Target, a nucleotidyltransferase domain-containing protein from an Anaerolineales bacterium: MVAQPILDNIQRYIHALEQHGLSVSQVALFGSYASGQTNEWSDIDLIVISPSFDGSVSIEDVNLLWHTTLEVDNRIEPIACGQKQWQEDMVTPLLNVARREGIVIKPVAEPA

Starting nanobody: EVQLVESGGGLVQAGGSLRLSCVASGINIALFYMAWYRQPPGNERDWVATIYKSELHYADSVKGRFTVSRDNAKNTLYLQMNSLEPEDTATYYCWDFQLQIWGQGTLVTVSS

Backbone model:
Amino acid sequence: MVAQPILDNIQRYIHALEQHGLSVSQVALFGSYASGQTNEWSDIDLIVISPSFDGSVSIEDVNLLWHTTLEVDNRIEPIACGQKQWQEDMVTPLLNVARREGIVIKPVAEPA
Amino acid sequence: EVQLVESGGGLVQAGGSLRLSCVASGINIALFYMAWYRQPPGNERDWVATIYKSELHYADSVKGRFTVSRDNAKNTLYLQMNSLEPEDTATYYCWDFQLQIWGQGTLVTVSS
Repeated sequence: MVAQPILDNIQRYIHALEQHGLSVSQVALFGSYASGQTNEWSDIDLIVISPSFDGSVSIEDVNLLWHTTLEVDNRIEPIACGQKQWQEDMVTPLLNVARREGIVIKPVAEPA
Repeated sequence: EVQLVESGGGLVQAGGSLRLSCVASGINIALFYMAWYRQPPGNERDWVATIYKSELHYADSVKGRFTVSRDNAKNTLYLQMNSLEPEDTATYYCWDFQLQIWGQGTLVTVSS
């Protein structure tokens, strides 16, 4: 189970990305926080799944993901993934591990 | 421009060792999900090993014989291959998940 402060920061990151014009379908949390082997310096490893990444990911896309962590929580370490690739790529080990061992988090509406 | 260039392949007798290198430019491999794949003659590419930060993963067929590592100062990914078998004969590629970039490959031939 992921601690609520970590989930809150992930939601803040998703909202910040949306403020920069990126449509986020969902994120997959993997690595230390998915396995529960964390300390105060553990990275928050996220696969950011977006239809905007279908077809290709540019260095500018990667830079957007990383620069946005500075607005929220610099423990976040993002990886871009297309929505089609997340659904259809069953051979890339990173994606298989994230689906099997990770935690999928969908954007939530901002509370009133 | 982002490039991955593999080297270190060659002809080796069964039981021997080789160390492959993958020099990256345009990205910082310390922050990227990197992998080694191989393509045996007449077959599809197979995953070999993955490195992401301190996390290392290996295909069952190479566990205990292959070690993936990196030198961040040289921006270089390595694959140390020991106890080579003829079944390890393949073109070996390094790969970056984020940008979906492949190197051109380096041929390893293991003779009996």

The site combines a largely hydrophobic surface on the target (F30, I59, V62, W66, I79, L94, L95) with an acidic cluster (D43, D45, E77). The nanobody initially covers it with Y33 from CDR1, Y52 and K53 from CDR2, and W95 and F97 through Q100 from CDR3, while framework W47 rests on target P93. Residues are numbered sequentially along each chain.

Every structure and binding effect described here is computed, not measured. Each step mutates the parent, meaning the best nanobody so far, and is compared with it.

What does Y52W do in CDR2? Predicted affinity stays about the same, so the parent is unchanged. The tyrosine packs on target F30 and I79 and hydrogen-bonds to D45. Tryptophan keeps only I79, while binder F32 settles against target V62, perhaps offsetting the loss.

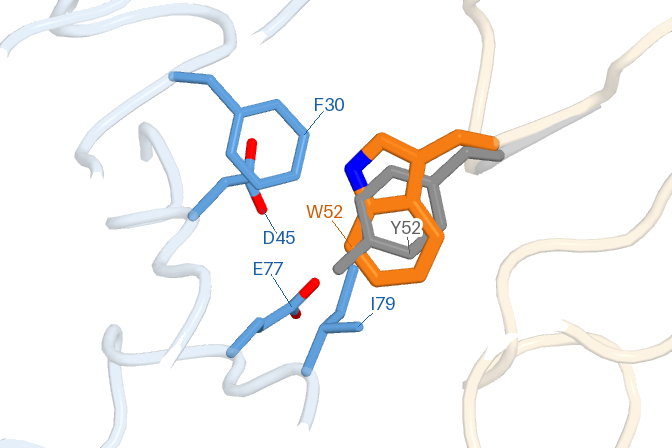
Y52W beside target F30, D45, E77 and I79, with the old side chain gray, the new one orange and target residues blue. In every panel, a dashed line is a polar contact in that particular model; a bond that most other predictions lack is treated as absent in the text.

And if Y52W is paired with F32Y in CDR1? Predicted affinity increases greatly, and this becomes the parent. Y32 packs on target V62, which the starting phenylalanine only grazes. W52 now spreads across target F30, W66, E77, P78 and I79 and hydrogen-bonds to D45. Binder V2 and I27 reach target I59, and Y33 reaches I79, although K53 loses all its salt bridges to the acidic cluster.

Since Y52W alone changes little, F32Y makes the difference, at least alongside W52. The added hydroxyl has no evident target partner, so it may act by reseating the loops.

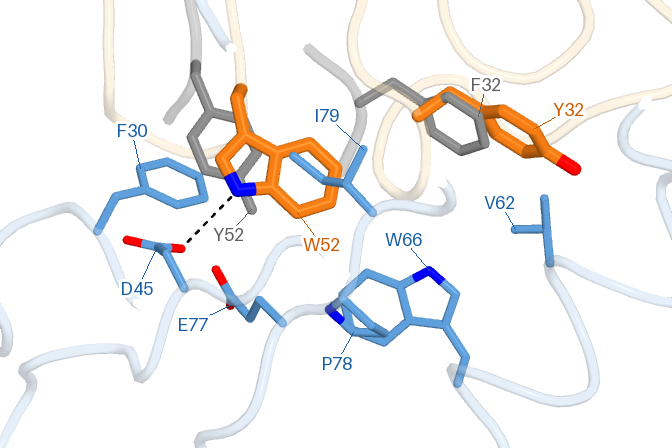
F32Y and Y52W with target F30, D45, V62, W66, E77, P78 and I79.

How does the smaller side chain of Y32T fare? The nanobody is much less likely to bind, by the model. Threonine offers a hydroxyl but apparently lacks the reach to touch target V62, and binder I27 and Y33 come away from I59 and I79. K53 regains salt bridges to target D43 and D45, which does not make up for it.

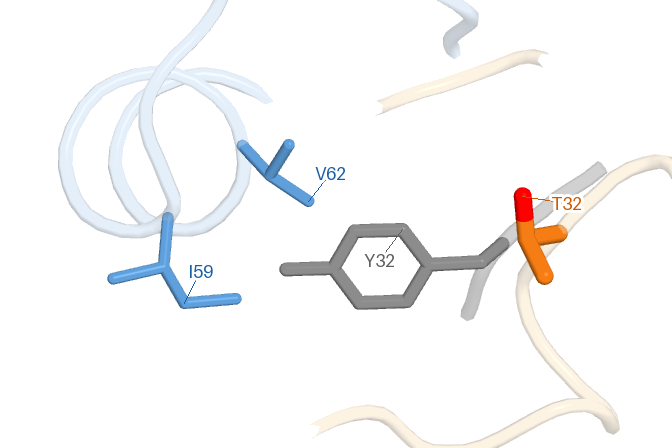
Y32T near target I59 and V62.

What happens with L99H in CDR3? Predicted affinity decreases sharply. Leucine packs against target V57 and S58, whereas the histidine variant has no reliable docked structure. A polar ring may suit this spot poorly, but there are no contacts to check that against.

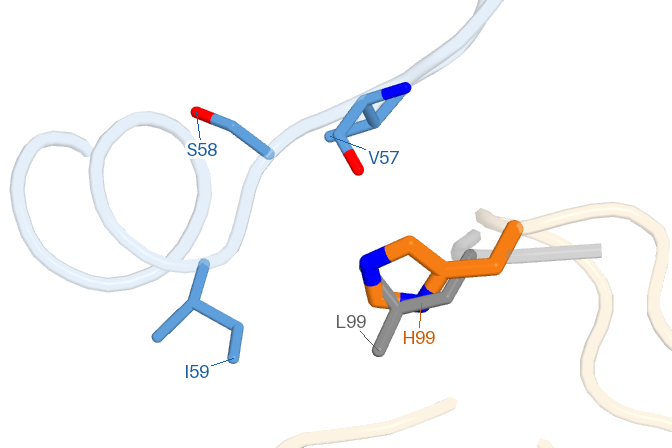
L99H with target V57, S58 and I59.

Next door, what does Q98Y bring? It brings a large decrease in predicted affinity. Like glutamine, tyrosine packs on target V62 and I79 and hydrogen-bonds to the A80 backbone, and it adds contacts, including a backbone hydrogen bond with V57. Elsewhere, though, binder W52 leaves target F30, Y33 leaves I79 and V2 leaves I59. The bulky ring probably gains its own contacts by displacing its neighbors.

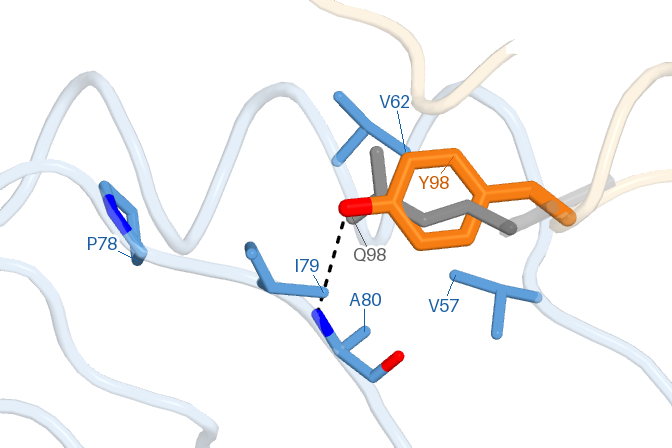
Q98Y among target V57, V62, P78, I79 and A80.

What about Y33D in CDR1? By the model, binding becomes far less likely. Y33 lies against target I79 and L94 and hydrogen-bonds to the L94 backbone. With aspartate the model cannot place the nanobody with confidence, plausibly because a short, charged group is costly to bury among hydrophobic side chains.

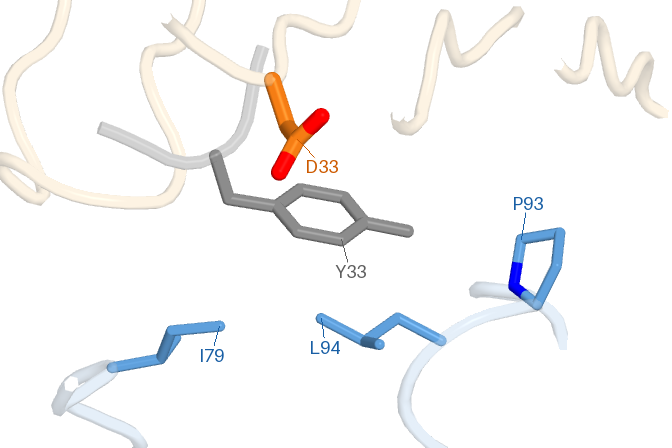
Y33D beside target I79, P93 and L94.

How do Y33W and W52R behave together? Predicted affinity decreases steeply, and no dependable binding arrangement emerges. One mutation enlarges the ring next to target I79 and L94, and the other puts a flexible, charged side chain where tryptophan spans F30, W66 and I79. Either could be responsible.

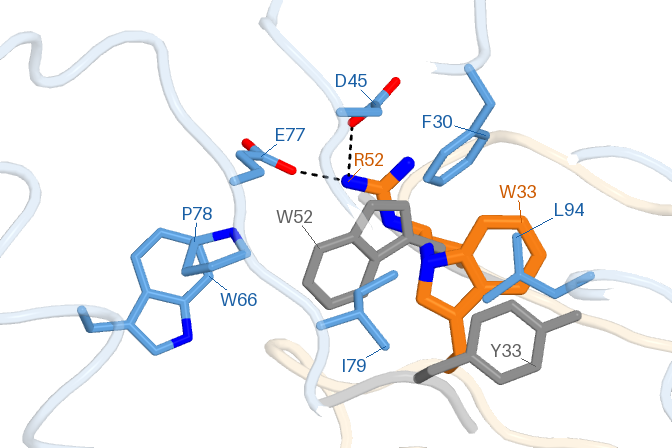
Y33W and W52R with target F30, D45, W66, E77, P78, I79 and L94.

Back in CDR1, what is the effect of Y32Q? This variant is far less likely to bind, by the model. Glutamine only brushes target V62, binder I27 loses I59, and Q98 loses its hydrogen bond to the A80 backbone. K53 recovers all its original salt bridges, so these again seem a poor exchange for the packing around Y32.

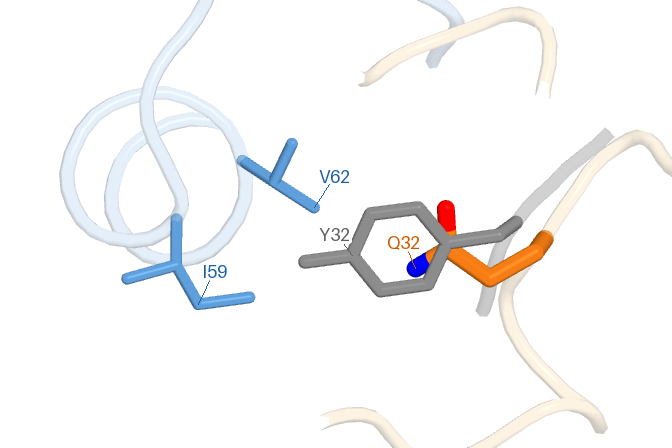
Y32Q near target I59 and V62.

What follows from F97H in CDR3? Predicted affinity decreases. Phenylalanine sits among target I79, C81, Q85, T92, L94 and L95. Histidine hydrogen-bonds to Q85 and still packs on T92 and L95, but gives up I79, C81 and L94. This pocket appears to value hydrophobic filling above a hydrogen bond.

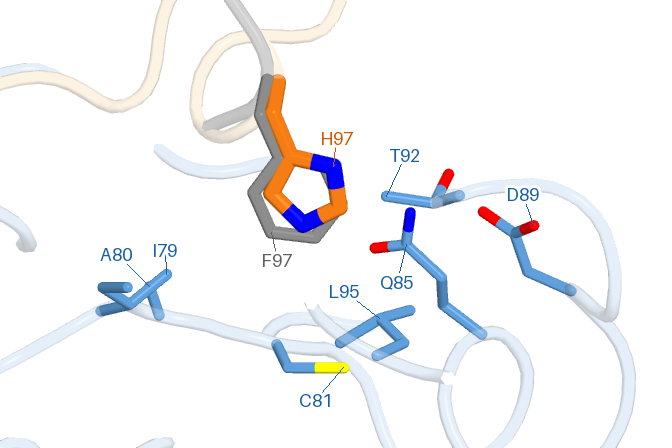
F97H among target I79, A80, C81, Q85, D89, T92 and L95.

How does L99F compare with the parent? It is less likely to bind, by the model. The ring keeps target S58 and trades V57 for I59 and V62, while binder V2 and I27 lose I59 and Y33 loses I79. Phenylalanine may crowd a surface that other residues already use. Taken with histidine, this suggests leucine's shape matters as well as its hydrophobicity.

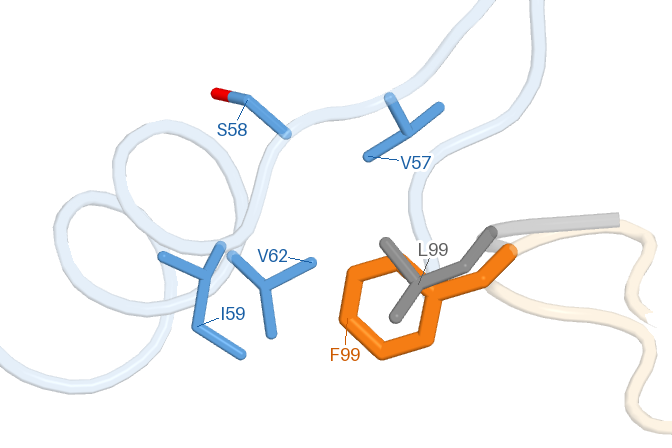
L99F with target V57, S58, I59 and V62.

What comes of combining G26S and L31G in CDR1? Predicted affinity decreases greatly, and the model finds no convincing complex. In the parent, G26 hardly reaches target I59, while L31 packs on W66 and hydrogen-bonds to it through its own backbone. Removing that leucine could cost packing, and moving a glycine could reshape the loop, but the two effects cannot be separated here.

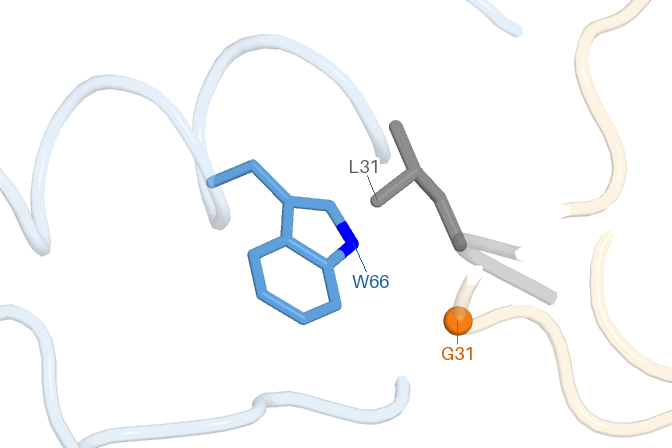
L31G laid onto the parent's pose, next to target W66.

Where does Y32M leave the design? Predicted affinity decreases, though less than with threonine or glutamine. Methionine still packs on target V62, which may explain the milder loss. Binder V2 loses I59, however, and K53 leaves W66 while gaining a salt bridge to E77. A flexible chain seems to support the surrounding contacts less well than tyrosine.

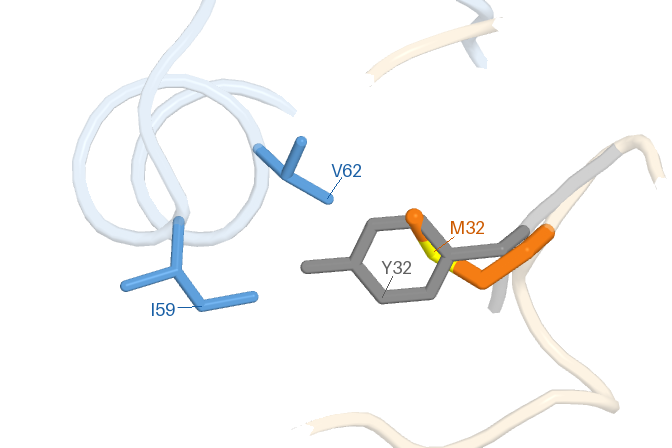
Y32M near target I59 and V62.

What does K53R change in CDR2? The nanobody is more likely to bind, by the model, and the mutation is carried forward. Lysine packs on target W66 and E77. Arginine keeps both and adds a salt bridge to E77, probably helped by its longer reach and broad, flat charged group. This time the bridge comes with no loss of packing.

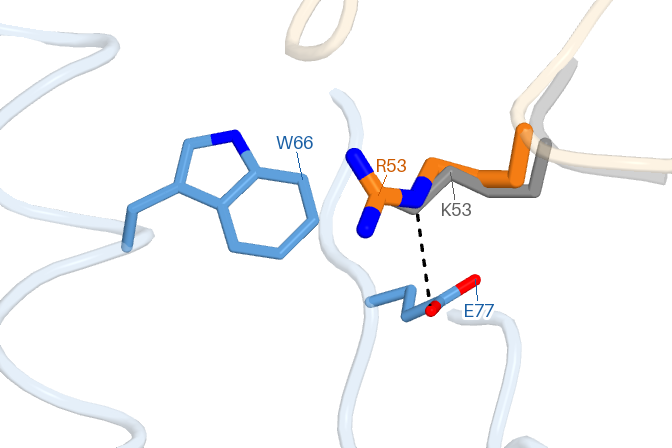
K53R with target W66 and E77.

On this new parent, how does Y32D do? Predicted affinity decreases by a wide margin. Where tyrosine packs on target V62, aspartate yields no trustworthy pose. It is both short and charged, which likely makes it a poor neighbor for valine.

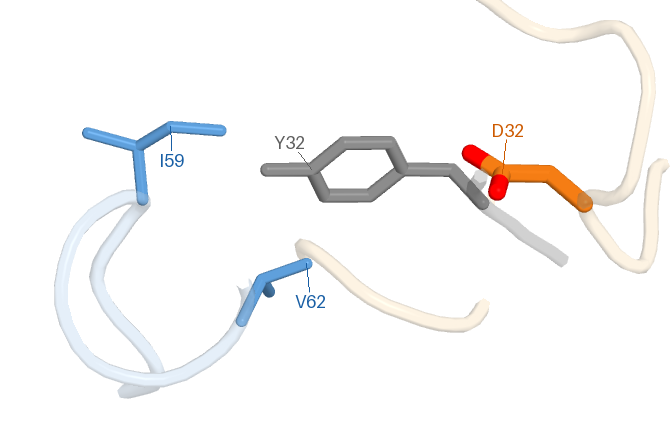
Y32D near target I59 and V62.

What does L31N do in the same loop? It makes binding much less likely, by the model. Asparagine still touches target W66, but the backbone hydrogen bond to that residue disappears. Binder W52 also loses its hydrogen bond to D45, and F97 loses L94. A small polar side chain may hold the loop less securely against the tryptophan.

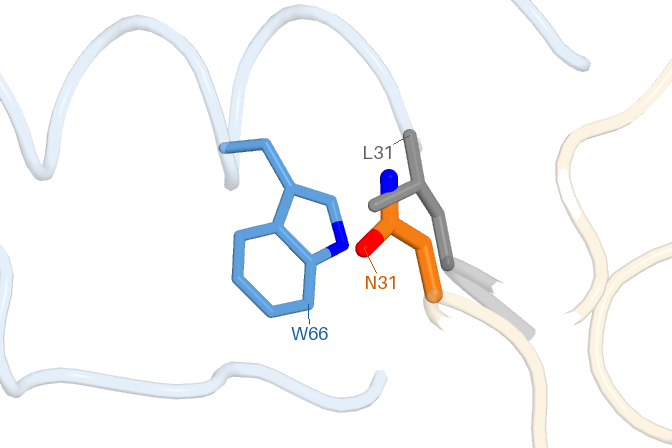
L31N against target W66.

What happens when CDR2 takes S54R? Predicted affinity increases, and this variant becomes the parent. Serine has no lasting contact with the target, whereas arginine reaches D43 and forms a salt bridge. The gain likely comes from using an idle position to meet an acidic residue while leaving the other contacts intact.

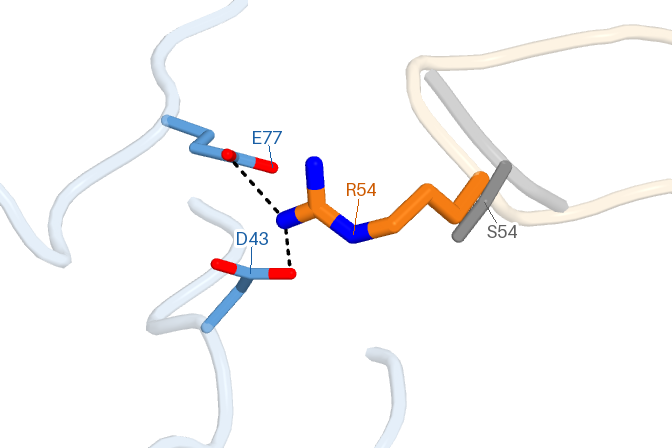
S54R with target D43 and E77.

How does the model respond to L31Y? Predicted affinity is essentially unchanged, and leucine stays. Tyrosine preserves both the packing on target W66 and the backbone hydrogen bond. Set beside asparagine, this suggests that a sizable hydrophobic surface matters more here than its exact shape.

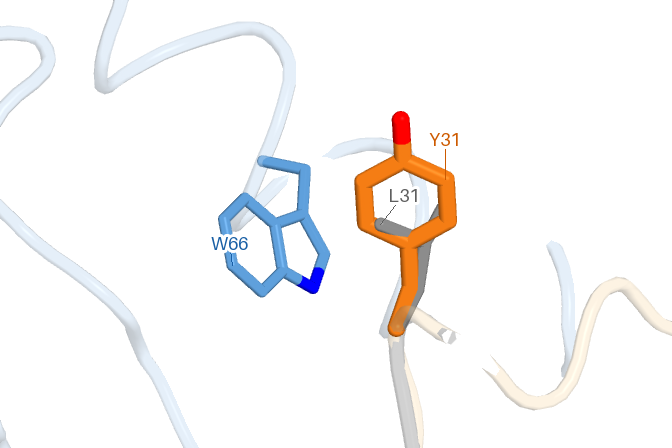
L31Y against target W66.

And what of Q100K in CDR3? The variant is less likely to bind, by the model. Glutamine and lysine both just skim target Q85, so the local contacts do not explain the result. Farther off, binder Y33 loses I79, W95 loses T92 and F97 loses L94 while other contacts form, hinting at a less favorable fit overall.

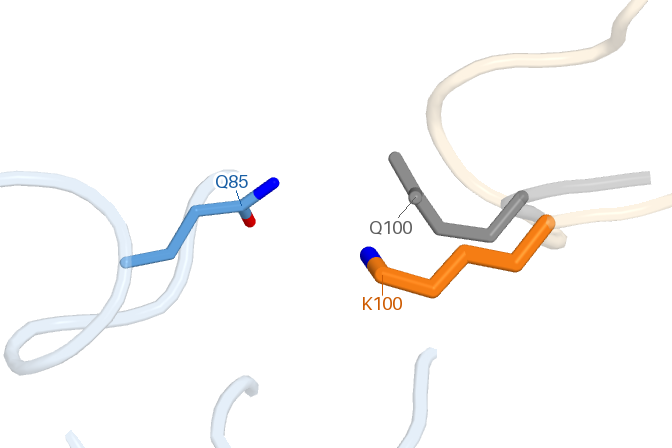
Q100K beside target Q85.

The best design carries F32Y, Y52W, K53R and S54R. It has a confidently modelled interface and a far higher predicted affinity than the starting nanobody.

Final nanobody: EVQLVESGGGLVQAGGSLRLSCVASGINIALYYMAWYRQPPGNERDWVATIWRRELHYADSVKGRFTVSRDNAKNTLYLQMNSLEPEDTATYYCWDFQLQIWGQGTLVTVSS

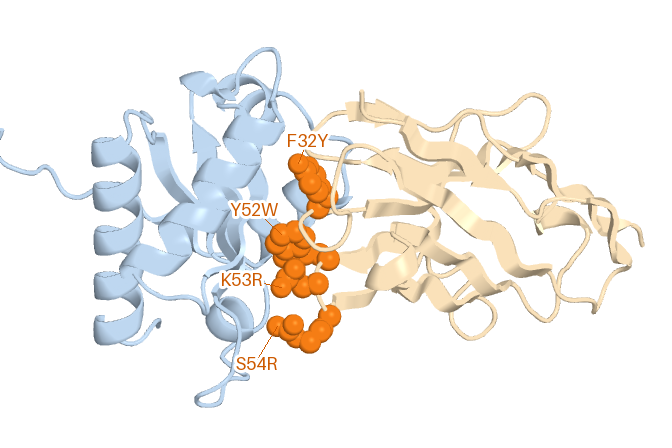
The final complex, with the target pale blue, the nanobody pale orange and the side chains that differ from the start as orange spheres.

For this target, the predictions favor a close-fitting, largely aromatic face with positive charge beside it. On the binder, that means tyrosine at 32 against target V62, paired with tryptophan at 52 across F30, W66 and I79. Y33 and F97 cover the target's I79 and L94, and leucine or tyrosine at 31 meets W66. Glutamine at 98 and leucine at 99 do better than the rings tried there. Arginines at 53 and 54 pair with target E77 and D43.

The predictions disfavor small, polar or charged replacements at binder positions 31 to 33, histidine at 97 and lysine at 100. Added bulk or salt bridges are also best avoided when they come at the expense of the surrounding packing.